# Designing a minibinder against a bacterial transketolase C-terminal domain-containing protein

Target sequence: MAEPIEIGKADVVRVGKDLTLIAYGAMVPRVVDAANKLADDGIEAEVIDLMTISPLDEDTIIQSVKKTGRAVVVHEASRSFGVGAELCARINDKAFFHLEAPVKRVTGYDIHPPFFAREQHYLPSVLRIYDEARETLSI

Starting binder, 91 residues: SLYEEIEKFVEENQPTAKELLAQVKEWFAEGKFPGWKLRQGELVPDPEKDRTDLKASSSKHNKKTGGETKSHVKVTFDKDDNVLKILAATN

In silico complex, binder last:
Amino acid sequence: MAEPIEIGKADVVRVGKDLTLIAYGAMVPRVVDAANKLADDGIEAEVIDLMTISPLDEDTIIQSVKKTGRAVVVHEASRSFGVGAELCARINDKAFFHLEAPVKRVTGYDIHPPFFAREQHYLPSVLRIYDEARETLSI
Amino acid sequence: SLYEEIEKFVEENQPTAKELLAQVKEWFAEGKFPGWKLRQGELVPDPEKDRTDLKASSSKHNKKTGGETKSHVKVTFDKDDNVLKILAATN
Repeated sequence: MAEPIEIGKADVVRVGKDLTLIAYGAMVPRVVDAANKLADDGIEAEVIDLMTISPLDEDTIIQSVKKTGRAVVVHEASRSFGVGAELCARINDKAFFHLEAPVKRVTGYDIHPPFFAREQHYLPSVLRIYDEARETLSI
Repeated sequence: SLYEEIEKFVEENQPTAKELLAQVKEWFAEGKFPGWKLRQGELVPDPEKDRTDLKASSSKHNKKTGGETKSHVKVTFDKDDNVLKILAATN
């Protein structure tokens, strides 16, 4: 019997033991692709889709981070900045002593050009997500 | 900050877990880091990972926001009693 998705509940898209990758919205497919690349290296990334950001499902995130000891929060710079910062603060508040490495944020770049490109030029790439995940694992 | 002083002491002295604990206790007794406390007052073993942790926390009232600022430091020692990593975070 299929169960409905509960309002305010995050979705554990991929179970893993080595680190937790946390994403929302448009970043989820890229994070899944990065997790696939990590799996080729023998690294089991847990992928959490926040699903909603108000309310934020803190319990799912904290439980995962306590299990894996490593967290990477992946978000668009312009759309999810406040949620990313709040998530990092909550992880540090409730899971710090379970951490093996500092919480990592992966986001786009700040740009001050005379001409604005489309926002998609500033989204974290799959390769960058993969590289930052490898960096936290080396700590 | 406590984190910075621990980093400096570790870099200069390569202490064992007991030596670092003794130094941190001395700093606390001297009043150097008010508001900081050792978690559990001692070293915390982690037998699953064959490690030992020194854990400390601080909680400060923020006059501007009325909220509490929490800070944490964890120093992890490996099975050979060498510092493996130092982690710190605020909030």

The site on the target combines helical residues C88, A89, N92, D93, F96, F97 and H98, loop residues L99 to P102 and I139, and strand residue R70. It offers aromatic rings, acidic side chains and backbone groups as partners.

All structures and outcomes here are computed; none has been measured. Every mutation is in the binder, and each mutant is built from and compared with the current lead, initially the starting binder.

## 1. K49A+L87I

What happens when a loop lysine becomes alanine and a strand 4 leucine becomes isoleucine?

Prediction: The pair is predicted to be severely damaging. In the lead, binder K49 forms a salt bridge with target E100, and binder L87 rests against target F96 and L99 to P102. Alanine removes the charge and isoleucine shifts the branch point, but their effects cannot be separated, and the mutant has no reliable placement.

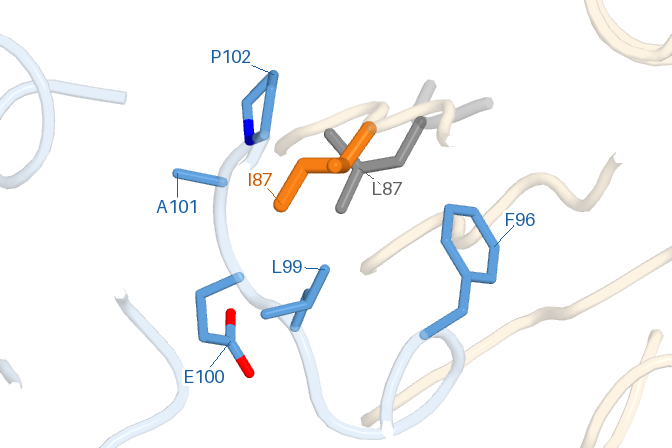
L87I overlaid on the earlier pose near target F96 and L99 to P102, with the old side chain gray, the new one orange and target residues blue. Each close-up shows one of several predicted models, with close polar atoms joined by dashes; some don't hold up in repeat predictions, and the text doesn't count them.

## 2. L87K

How does lysine fare at position 87?

Prediction: Predicted affinity is much lower, and the model cannot place the binder with confidence. Leucine covers a largely nonpolar patch, where burying a charge is probably costly despite the nearby target E100.

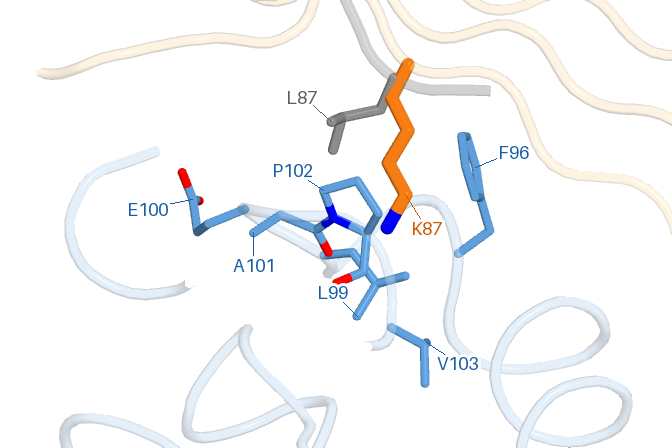
L87K overlaid on the earlier pose near target F96 and L99 to V103.

## 3. K49Y

What does tyrosine do at loop position 49?

Prediction: This mutant is far less likely to bind, by the model. No dependable pose emerges. Neutral tyrosine cannot reproduce the salt bridge to target E100, which suggests that the charge matters.

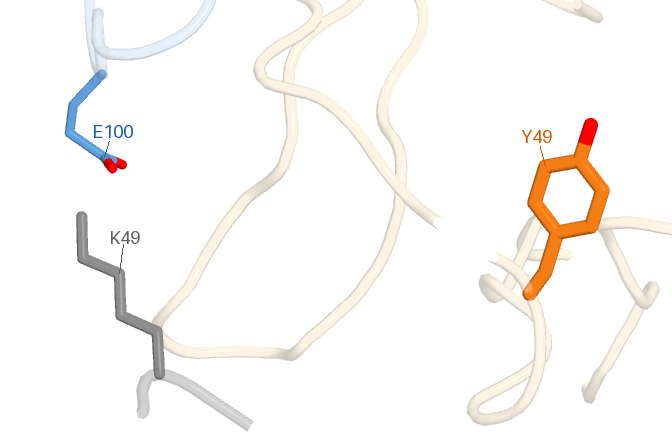
K49Y overlaid on the earlier pose beside target E100.

## 4. K49Y+N91L

What if that tyrosine comes with leucine at the end of strand 4?

Prediction: Again, predicted affinity is much lower, with the pose uncertain. Binder N91 only grazes target A89, N92 and D93 in the lead. K49Y alone already does heavy harm, so we learn only that N91L does not rescue it.

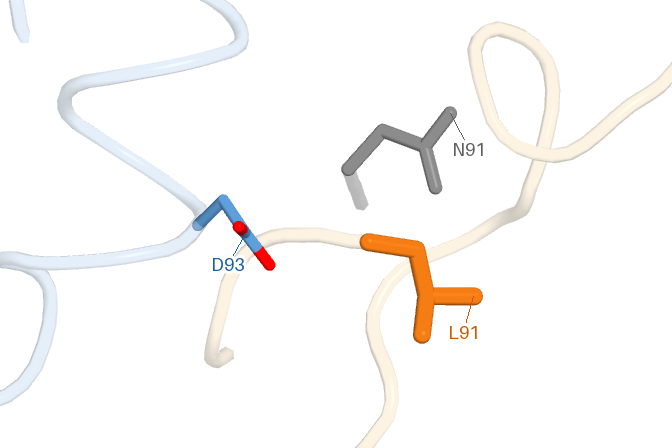
N91L overlaid on the earlier pose beside target D93.

## 5. A89L

What follows from enlarging the binder's A89 on strand 4?

Prediction: The mutation is predicted to be damaging. Leucine lies against target N92 and F96, just as alanine does. It gains no partner, and its bulk may crowd the helix.

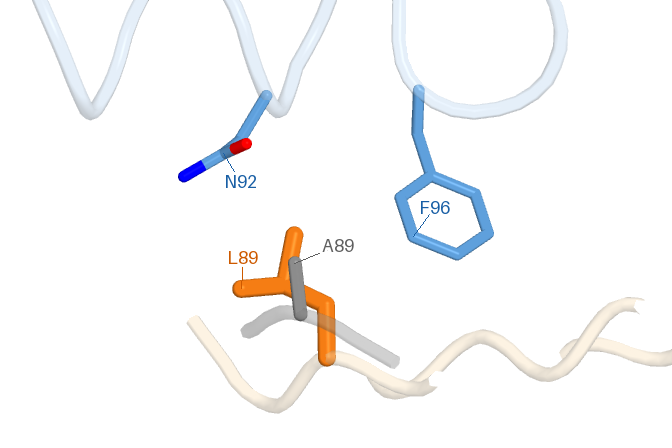
Binder A89L beside target N92 and F96.

## 6. K55E

How does a charge reversal on strand 2 play out?

Prediction: K55E is predicted to be advantageous and becomes the current lead. Both lysine and glutamate lean on target F97, as the methylene groups of either can. These unchanged contacts do not explain the gain.

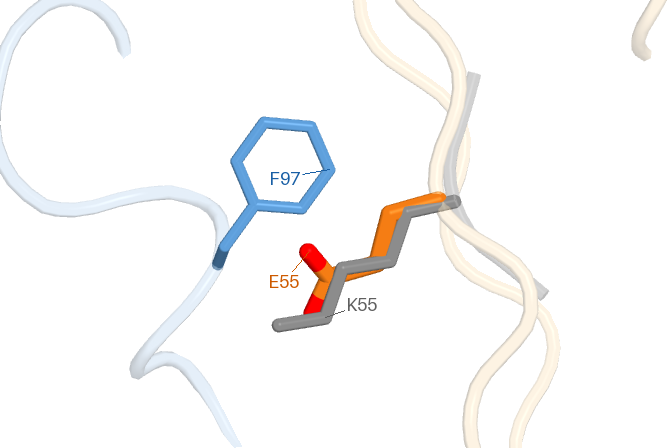
K55E beside target F97.

## 7. L87K

What does lysine at 87 do alongside E55?

Prediction: By the model, binding is far less likely. As in mutant 2, there is no trustworthy pose, consistent with the patch around target F96 and P102 preferring leucine's uncharged surface.

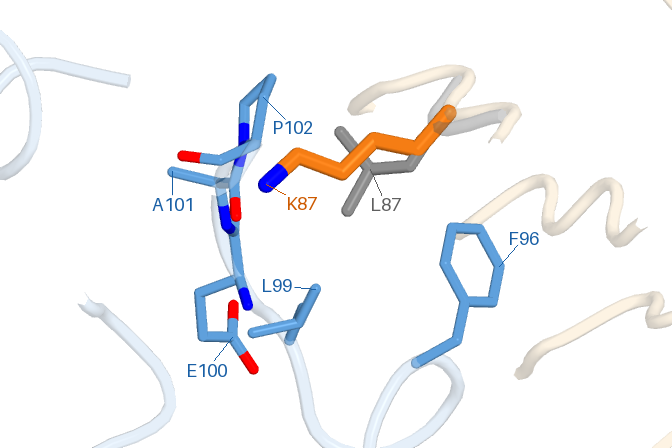
L87K overlaid on the earlier pose near target F96 and L99 to P102.

## 8. H72Y+V73I

What comes of changing neighbouring residues on strand 3?

Prediction: Predicted affinity is higher, and both mutations join K55E in the current lead. Binder H72 sits against target F96 and F97; tyrosine instead lies along N92, D93 and F96 and hydrogen-bonds to D93. Position 73 only brushes the phenylalanines, before and after.

Elsewhere, binder K85 gains packing against target E100, and binder N91 a hydrogen bond to target N92. Binder R39 loses contact with target F97, and binder K74 with target F96. Tyrosine's longer reach is a plausible cause of the gain, but neither mutation is tested alone.

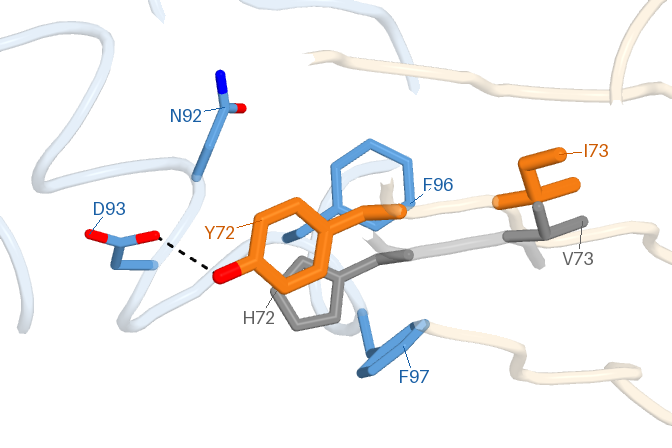
H72Y+V73I beside target N92, D93, F96 and F97.

## 9. E55Q+Y72M

What is the effect of glutamine at 55 with methionine at 72?

Prediction: Together they are predicted to be highly damaging, and the binder's placement becomes uncertain. Glutamine neutralizes the side chain next to target F97, while methionine lacks the ring and the hydroxyl suited to target F96 and D93. Either change could be responsible.

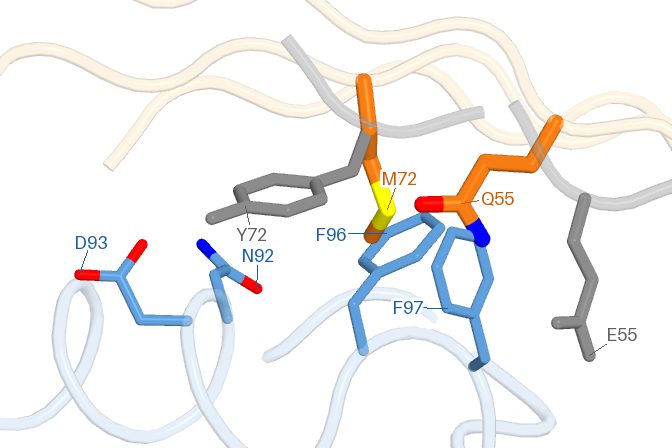
E55Q+Y72M overlaid on the earlier pose near target N92, D93, F96 and F97.

## 10. K74R

How does arginine compare with lysine at this strand 3 position?

Prediction: Arginine gives lower predicted affinity. It keeps lysine's packing against target F97 and hydrogen bonds to the backbone of F97 and L99, and it also reaches F96. However, binder K85 no longer packs against target E100. The broader guanidinium group may fit less well, though the contacts do not settle this.

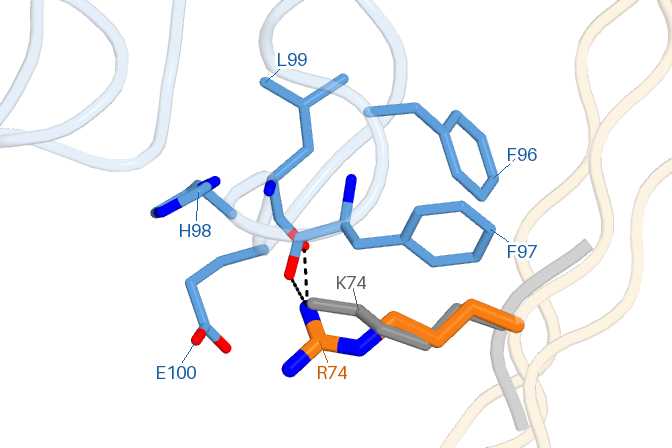
K74R beside target F96 to E100.

## 11. K49N+L87Y

What happens with asparagine at 49 and tyrosine at 87?

Prediction: The model finds this mutant much less likely to bind and offers no reliable pose. Asparagine cannot form a salt bridge with target E100, and tyrosine may be too large for leucine's place against target L99 to P102. The share of each is unknown.

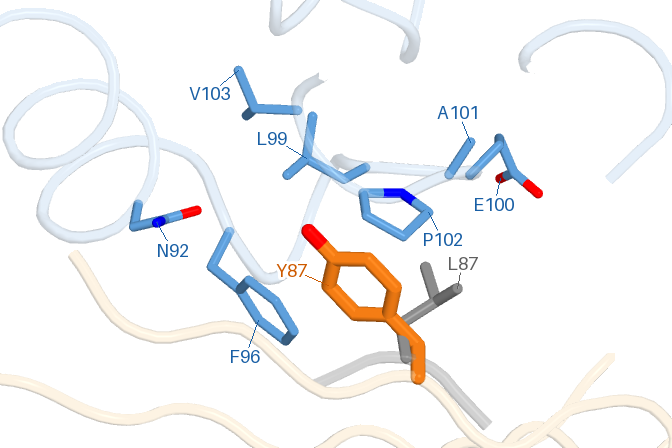
L87Y overlaid on the earlier pose near target N92, F96 and L99 to V103.

## 12. E55D+K85W

What results from a shorter acid on strand 2 and tryptophan on strand 4?

Prediction: Predicted affinity is far lower. Aspartate still touches target F97. Tryptophan keeps lysine's packing against target E100 and removes a like charge near target R70, but gives up the salt bridge and backbone hydrogen bond to E100. Binder R39 and K74 regain contact with target F97 and F96, respectively. The lost polar bonds seem the likelier cause, although E55D may contribute.

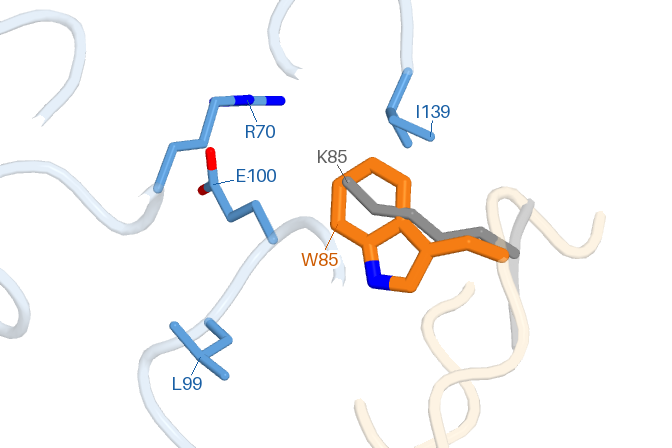
K85W beside target R70, L99, E100 and I139.

## 13. K49W

How does tryptophan behave at loop position 49?

Prediction: K49W is predicted to be severely damaging, leaving the pose unresolved. Like every other replacement tried here, it removes the positive charge facing target E100, and a large ring apparently cannot compensate.

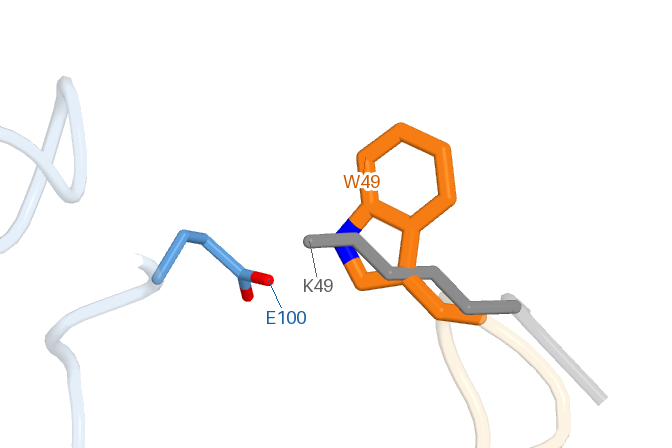
K49W overlaid on the earlier pose beside target E100.

## 14. K74W

What about tryptophan at position 74?

Prediction: Binding is far less likely, by the model, and no credible pose is found. Lysine runs along target F97 and donates hydrogen bonds to the F97 and L99 backbone, which a rigid indole probably cannot match. Together with K74R, this suggests that a slender, flexible donor fits best.

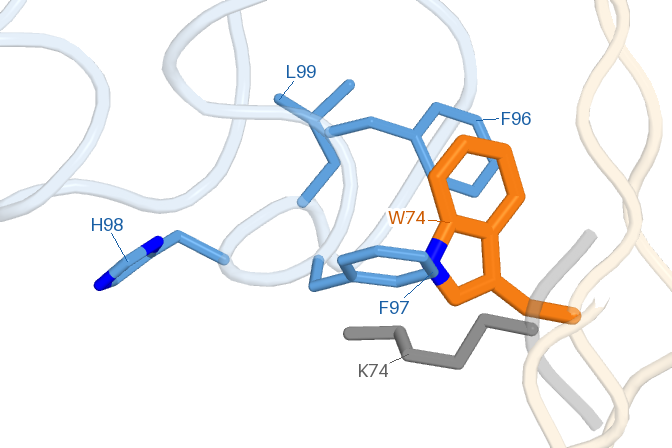
K74W overlaid on the earlier pose near target F96 to L99.

## 15. A56L

What does leucine do in place of alanine on strand 2?

Prediction: A56L is predicted to be advantageous and is carried into the current lead. Both side chains make only marginal contact with target F97. Binder R39 regains packing against target F97, and binder K74 against F96. Meanwhile, binder K70 loses its salt bridge to target D93, and binder K85 its packing against target E100. The benefit may be indirect, perhaps through packing within the binder.

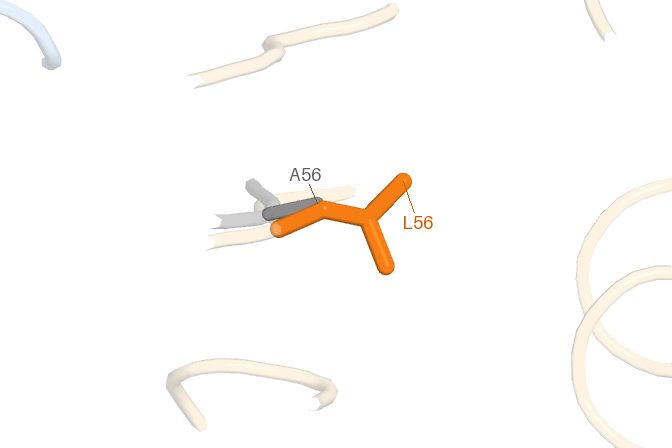
A56L, with no target residue close enough to be drawn.

## 16. A88M

What follows when the binder's A88 on strand 4 becomes methionine?

Prediction: The mutation is predicted to be tolerated, with essentially no change, so the lead stays as it is. Alanine and methionine both only skim target F96, suggesting that this side chain contributes little to the interface.

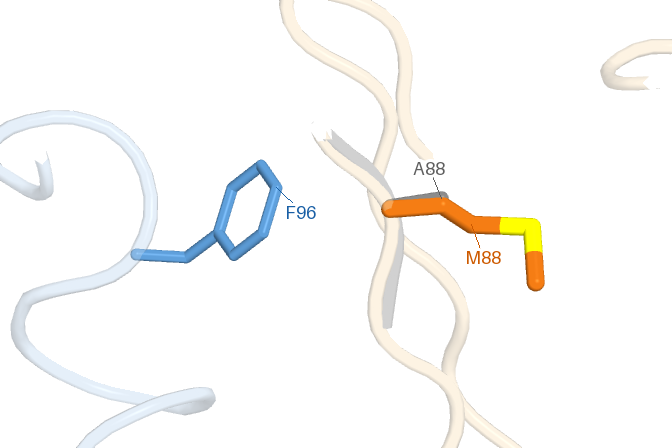
A88M beside target F96.

## The resulting design

The best design overall is mutant 15, carrying K55E+A56L+H72Y+V73I. Its interface is modelled with confidence, and its predicted affinity is far higher than that of the starting binder.

Final sequence: SLYEEIEKFVEENQPTAKELLAQVKEWFAEGKFPGWKLRQGELVPDPEKDRTDLELSSSKHNKKTGGETKSYIKVTFDKDDNVLKILAATN

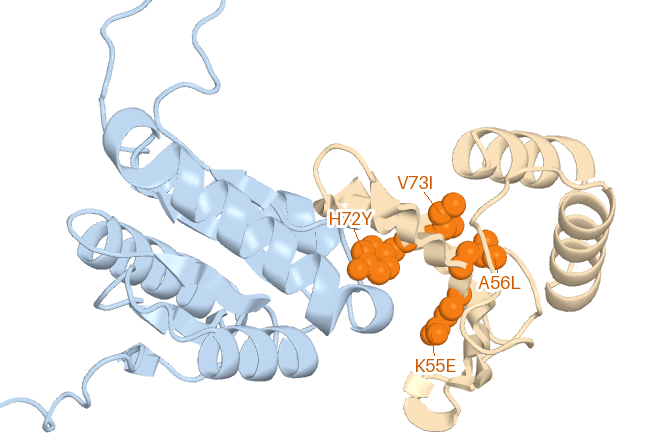
The whole final complex, with the target pale blue, the binder pale orange and side chains that differ from the start as orange spheres.

## What this target wants

The predictions favor positive charge around target E100, supplied by binder K49, R51 and K85. The evidence is strongest for K49, since K85 changes only in a pair and R51 is never varied.

They also favor close-fitting cover for target F96, F97 and the following loop: leucine at binder position 87, small alanine at 89, and lysine at 74 to hydrogen-bond to the backbone. Binder Y72, introduced with I73, suits the helix by lying against both phenylalanines and hydrogen-bonding to target D93. Binder E55 and L56 each raise predicted affinity, for reasons the contacts leave unclear.

On the binder, the predictions argue against neutral residues at 49, lysine at 87, and bulkier side chains at 74 or 89.